Side-chain changes in a nanobody directed at an HTH asnC-type domain-containing protein

The target is an HTH asnC-type domain-containing protein from Pseudomonadota: MDKADRILLEALQADSRRPIVELAEYAGLSSSACHRHIRMLESEGYIEGYGARLDPERLGLGLHALVEISLTRQSREAMDAFEEAVGRFDDILSCDLTSGAADYVIRVAAPDLAAFDDIHRNCLAQLPGVSAMRTSFVIRQIKPWRGYPVPER

The starting nanobody, numbered sequentially and not by an antibody scheme, is: EVQLLESGGGEVQPGGSLRLSCAASGSTISYQRMSWYRQAPGKQREWVSTIRGSGGTHYAESVKGRFTISRDNAKNTLYLQMSSLRAEDTAVYYCARLIDRYDSGEYEPDYWGQGTLVTVKP

Here is the predicted structure of the unmutated complex.
Amino acid sequence: MDKADRILLEALQADSRRPIVELAEYAGLSSSACHRHIRMLESEGYIEGYGARLDPERLGLGLHALVEISLTRQSREAMDAFEEAVGRFDDILSCDLTSGAADYVIRVAAPDLAAFDDIHRNCLAQLPGVSAMRTSFVIRQIKPWRGYPVPER
Amino acid sequence: EVQLLESGGGEVQPGGSLRLSCAASGSTISYQRMSWYRQAPGKQREWVSTIRGSGGTHYAESVKGRFTISRDNAKNTLYLQMSSLRAEDTAVYYCARLIDRYDSGEYEPDYWGQGTLVTVKP
């Protein structure tokens, strides 16, 4: 990955709708070379895809929760069953296997506590092998996720 | 294992209505993403409608406004209310449970019912 590729990744992460002419100017490339570099970054997997970033407040999803999960057993079978079950529920926005006291951290968003209670009873409580569950509600988001830094080689 | 059993198919006149049911057993489909698909003779299986865990619904353009997907979580049953039926709706209808393929970011069917035949006759 060269300097031009780094510039393209940074620019695309900030705004992927930039015209090719603008991207080429940033990277010091012709438009055709810029297009080839972007296709290469996509084919090599540096760019996983494109999507819109949404404002949860405008969607009416003002209640956010982080749910720490501990399993009864940390065997491969128990973890596979839990992870499969996570994949069946739209209401689970993300799930990470973590080190530390909890095995997983799940993120959910809901309009209010009543809707969260529905998610808890009907989704989270159905997850297999759970020995403990600790919910923390996000009071305020201080620094939103802005993407990754593109490291120098 | 989850089992999905479709029912409610049959013969109907053009402009008629039918309600398909998909009863789940062995595992819950409550609050999960579920879909209806259909396969006409000699054609590929095609997507008809999806209901999200939260209850949001989506429809193929060819059925929008005529079909309604719904679910009764207490009965562990998915429904497809079909109205204003046309000859082109003749097909075997399948319900499917979906799973998020983490590596693709897309939901895909991983369990299918046996299907129920809907025939729209003149």

All structures and binding outcomes described here are computed predictions, and none has been tested by experiment.

The first mutant, Y102K, is predicted to behave as a better binder than the starting design. Tyr102, in the binder's CDR3 loop, lies against target Gly87 and hydrogen-bonds to the backbone of target Glu83 and Gly87. Lysine makes no lasting contact in its place, but binder Leu98 gains a backbone hydrogen bond to target Arg88. The benefit may therefore come from the way the loop settles once the ring is gone. This mutant becomes the baseline.

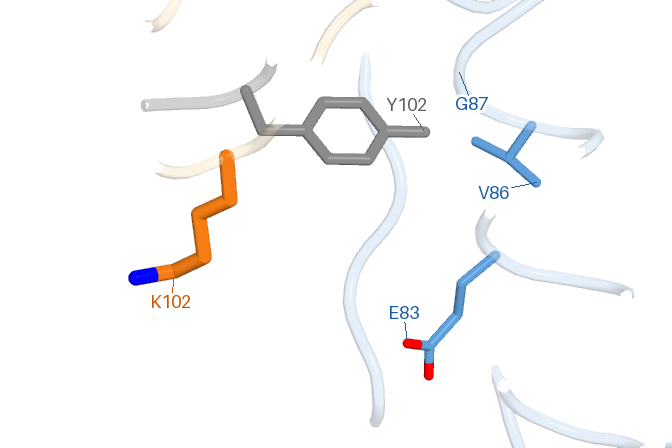
The Y102K change beside target Glu83, Val86 and Gly87, with the old side chain in gray, the new one in orange and target residues in blue. These views use one predicted model apiece and draw its polar contacts as dashes; only those that persist from model to model count as bonds in the text.

In the I99D mutant, predicted recognition of the target is far poorer than in the baseline. Ile99 of CDR3 rests against target Glu84, Gly87 and Arg88, whereas with aspartate the binder cannot be placed reliably. The change probably removes useful nonpolar packing while bringing a negative charge close to Glu84. Isoleucine is retained.

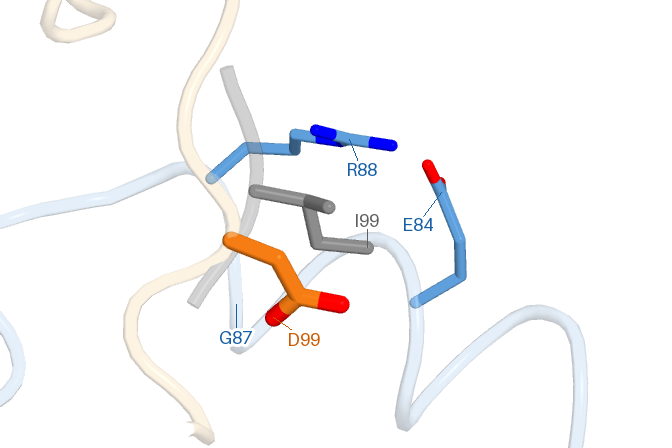
The I99D change with target Glu84, Gly87 and Arg88.

Carrying L98Y, the nanobody is expected to bind much less readily. Leu98 of CDR3 engages target Arg88 through a backbone hydrogen bond, which tyrosine could in principle also make, yet the mutant has no dependable binding position. The contacts do not explain this, although the larger ring may disturb the shape of the loop. The baseline stands.

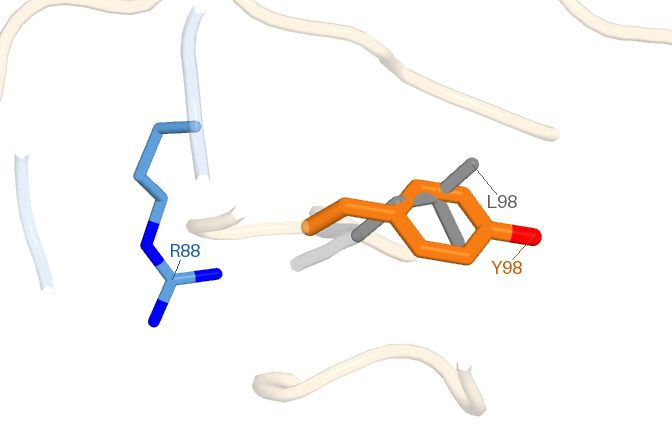
The L98Y change near target Arg88, with the mutant laid onto the earlier design's pose.

The next change, Y31D, greatly worsens predicted binding. Tyr31 of CDR1 leans on Asn122 in a target helix, and the aspartate mutant yields no convincing complex. A short, charged side chain presumably cannot cover the surface that the ring does, and it may be repelled by target Asp91 and Asp118 nearby. The change is discarded.

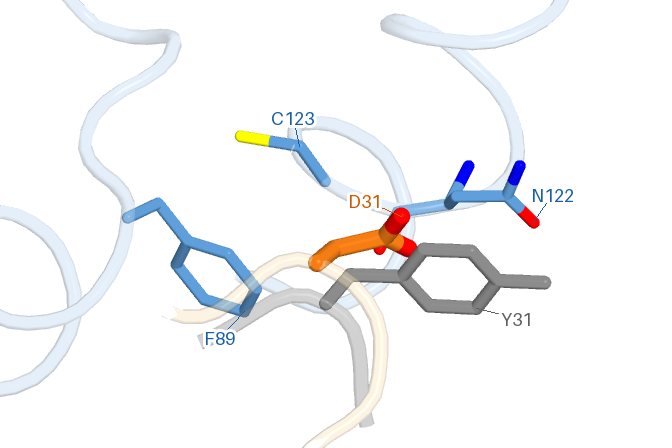
The Y31D change with target Phe89, Asn122 and Cys123.

Mutant G55S+D100Y+E106G is modelled as an improved binder. Neither position 55 in CDR2 nor position 106 in CDR3 holds a persistent contact before or after. Binder Tyr100 keeps the aspartate's backbone-to-backbone hydrogen bond with target Gly87 and adds packing there, which suits a glycine whose backbone lies open to a flat ring. Elsewhere, binder Arg33 gains a main-chain hydrogen bond with target Arg88, while binder Gly53 and Tyr107 lose their hydrogen bonds to target Asp90. No single change can be given the credit, and all three pass into the baseline.

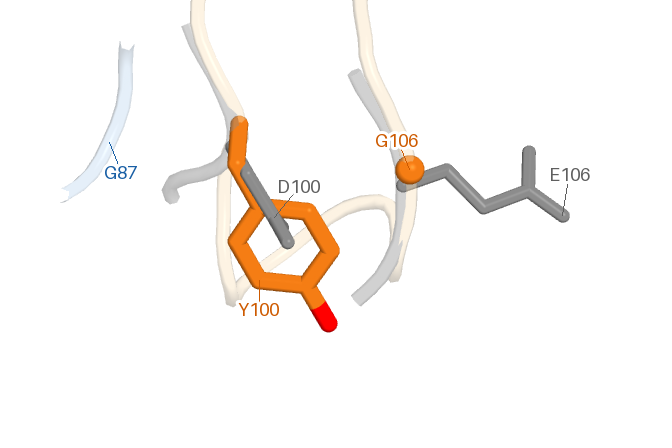
The D100Y and E106G changes with target Gly87.

In the Y31R+L98A+Y100G mutant, computed recognition is far poorer than in the baseline. Binder Tyr31 touches target Phe89 and Asn122 and hydrogen-bonds to the latter. Arginine keeps the packing, extends it to target Asp91 and Ile119, and forms salt bridges with target Asp91 and Asp118. In CDR3, however, Ala98 and Gly100 only graze target Arg88 and Gly87, and the backbone hydrogen bonds at both positions disappear, as does that of binder Arg33. The smaller residues may leave the loop too flexible to hold these bonds, though the three effects cannot be separated. None of the changes is kept.

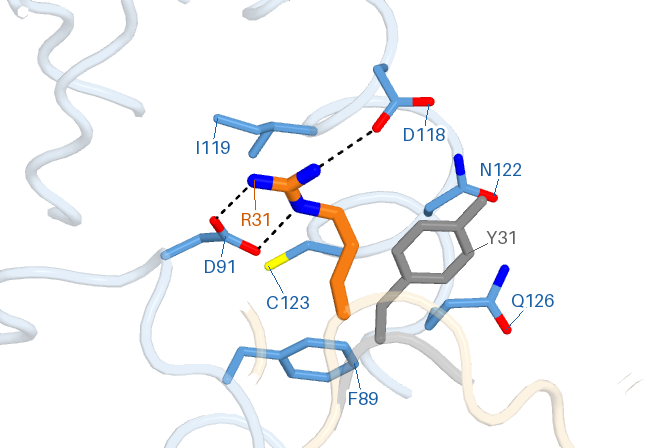
The Y31R change with target Phe89, Asp91, Asp118, Ile119, Asn122, Cys123 and Gln126.

With Y31F, the nanobody is predicted to bind about as before. Phenylalanine gives up the hydrogen bond to target Asn122, but still lies against that residue and target Phe89, and also reaches target Cys123. This suggests that the ring matters more than its hydroxyl group. With no clear gain, the baseline keeps tyrosine.

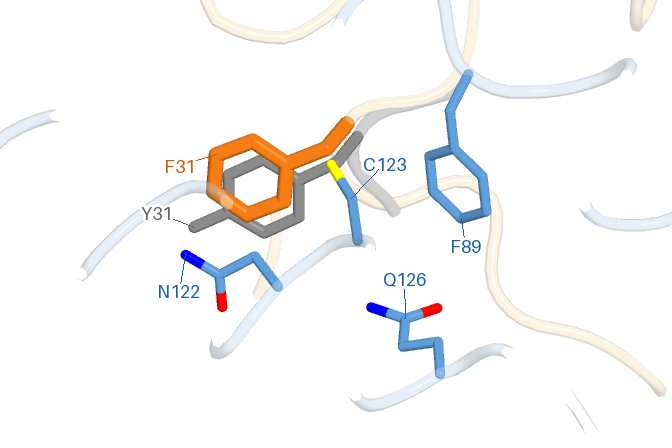
The Y31F change with target Phe89, Asn122, Cys123 and Gln126.

Consider R97D, which worsens predicted binding. Arg97 of CDR3 lies against target Arg88 despite their like charges, and aspartate turns this pairing into a salt bridge. Binder Arg52 also gains a salt bridge, with target Asp90, but binder Arg33 and Leu98 lose their backbone hydrogen bonds to Arg88. Better charge matching apparently does not make up for the altered fit, and Arg97 stays.

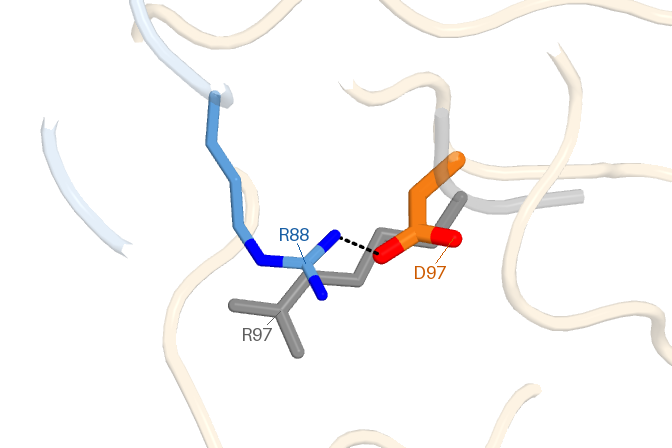
The R97D change with target Arg88.

Mutant Y31H is predicted to be a weaker binder than the baseline. Histidine retains the tyrosine's packing against target Phe89 and Asn122, spreads to target Asp91, Asp118 and Ile119, and hydrogen-bonds to the aspartates instead of Asn122. Binder Gly53 and Tyr107 recover hydrogen bonds to target Asp90, while binder Arg52 no longer rests on it. Binder Arg33 and Leu98 again lose their backbone bonds to target Arg88, so the smaller, more polar ring may draw the nanobody into a less favorable position. The change is not adopted.

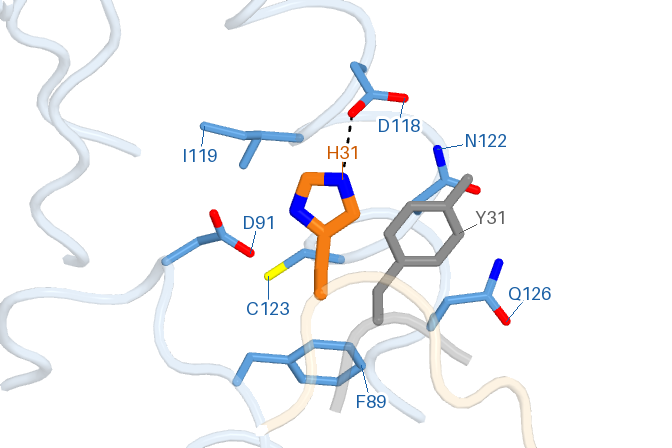
The Y31H change with target Phe89, Asp91, Asp118, Ile119, Asn122, Cys123 and Gln126.

In the Y100W mutant, modelled recognition is about equal to that of the baseline. Tryptophan reproduces both the tyrosine's main-chain hydrogen bond with target Gly87 and its packing there. The larger ring seems to find nothing further to cover, and the binder keeps Tyr100.

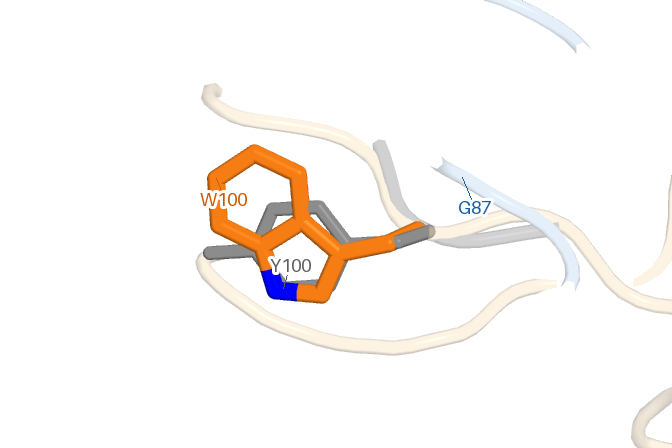
The Y100W change with target Gly87.

Bearing G56R, the nanobody is expected to bind the target more readily. Neither glycine nor arginine at this CDR2 position stays in touch with the target. The difference appears at binder Tyr31, which now hydrogen-bonds to target Asp118 and fits against both it and target Cys123. The effect seems indirect, and the contacts do not show how it arises. Arg56 joins the baseline.

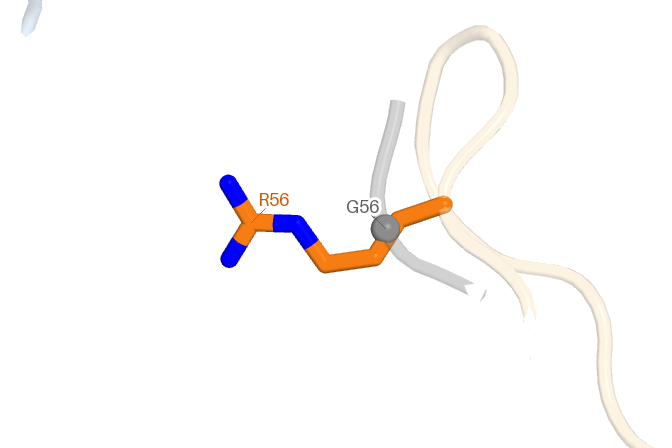
The G56R change, with no target residue close enough to be drawn.

The change R52F weakens predicted binding. Arg52 of CDR2 lies along target Asp90 and forms a salt bridge with it, whereas phenylalanine makes only glancing contact. Binder Arg33 and Gly53 pick up contacts with Asp90, but binder Tyr31 loses its hold on target Phe89 and Asp118. An uncharged ring is probably a poor partner for this carboxylate, and arginine is retained.

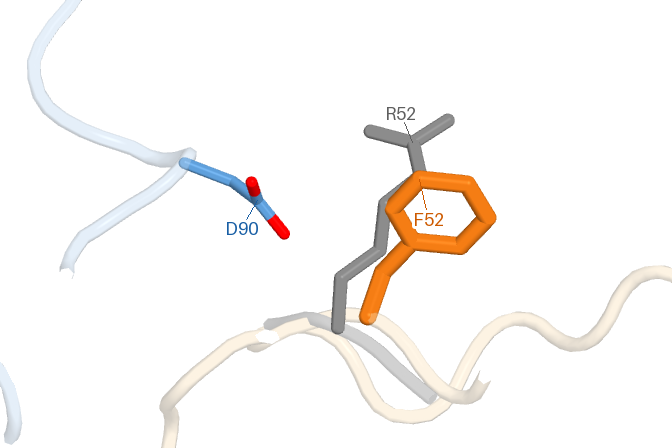
The R52F change with target Asp90.

Mutant Y31R+R56L+K102Y is computed to be a poorer binder than the baseline. Binder Arg31 again forms salt bridges with target Asp91 and Asp118, but it lacks the tyrosine's contact with target Cys123, and binder Tyr111 comes away from target Arg88. Binder positions 56 and 102 have no stable contact before or after. Because two earlier favorable changes are also removed, the decline cannot be assigned to Arg31 alone. The baseline is unchanged.

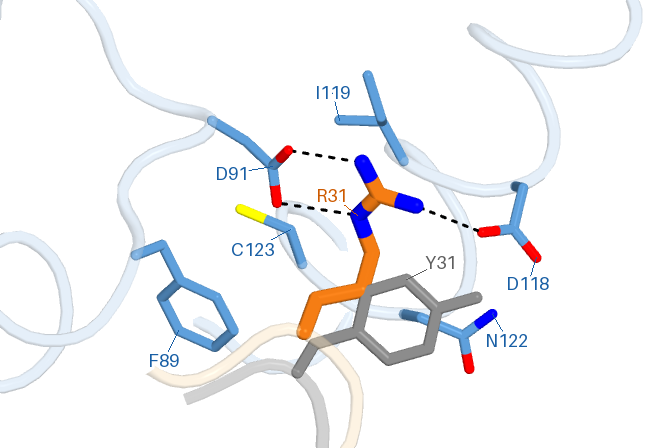
The Y31R change with target Phe89, Asp91, Asp118, Ile119, Asn122 and Cys123.

In the L98E+I99T+D103Y mutant, predicted recognition falls below that of the baseline. Binder Glu98 scarcely meets target Arg88 and lacks the leucine's backbone hydrogen bond. Binder Thr99 hydrogen-bonds to the backbone of target Gly87, but gives up the isoleucine's packing across target Glu84, Gly87 and Arg88. Position 103 makes no lasting contact in either form. Binder Asp110 and Tyr111 also lose their salt bridge and packing, respectively, with Arg88. Together the changes appear to loosen CDR3 from the target helix, and they are set aside.

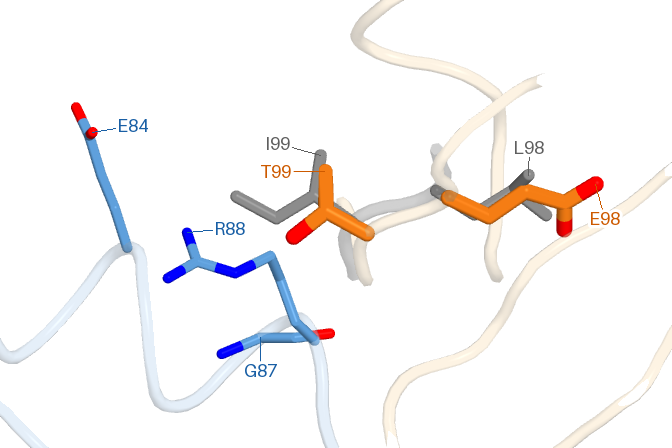
The I99T and L98E changes with target Glu84, Gly87 and Arg88.

With R97E, the nanobody is expected to bind less readily. Glutamate preserves the arginine's packing against target Arg88 and replaces the like-charge pairing with a salt bridge, while binder Asp110 gains packing on the same residue. These contacts do not account for the decline. Since both acidic replacements fare worse, Arg97 may help to organize CDR3 itself, and it remains in place.

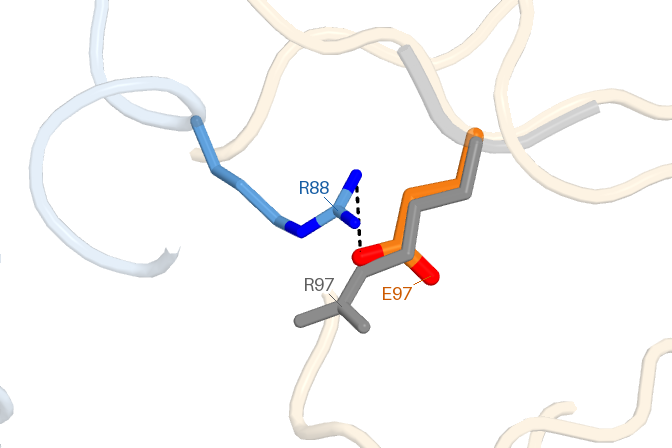
The R97E change with target Arg88.

The best design overall carries G55S+G56R+D100Y+Y102K+E106G and is predicted to bind far better than the starting nanobody, through a confidently modelled interface. Its sequence is: EVQLLESGGGEVQPGGSLRLSCAASGSTISYQRMSWYRQAPGKQREWVSTIRGSSRTHYAESVKGRFTISRDNAKNTLYLQMSSLRAEDTAVYYCARLIYRKDSGGYEPDYWGQGTLVTVKP

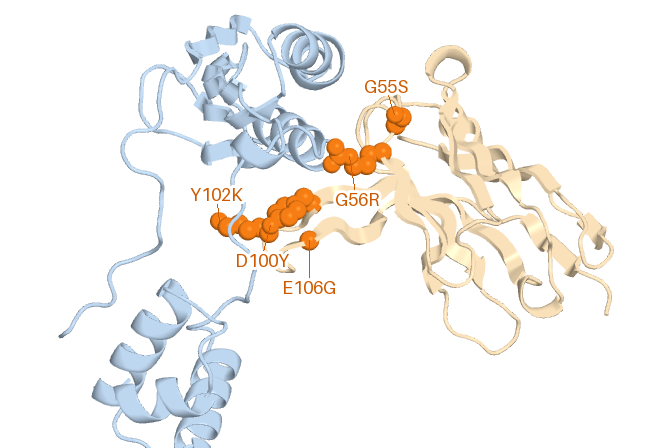
The whole final complex, with the target in pale blue, the binder in pale orange and the side chains that differ from the start as orange spheres.

The predictions favor a binder that fits closely around target Gly87 and Arg88, with backbone hydrogen bonds from binder positions 33, 98 and 100. In CDR3 they favor leucine at 98, nonpolar isoleucine at 99 and arginine at 97, and accept tyrosine or tryptophan at 100, while binder Gln32, Asp110 and Tyr111 complete the surroundings of Arg88. Target Asp90 is best met by positive charge, supplied by binder Arg33 and Arg52. The target patch of Phe89, Asn122 and Cys123 is best met by tyrosine or phenylalanine at binder position 31. Outside the direct contacts, binder Arg56 and Lys102 each improve predicted binding.

The predictions disfavor aspartate or histidine at binder position 31, phenylalanine at 52, an acidic residue at 97, tyrosine at 98 and aspartate at 99, as well as the combinations tried that make positions 98 to 100 smaller or more polar. They also caution against judging a change by the salt bridges it adds, since on this target such gains often come with lost backbone hydrogen bonds or packing at Arg88.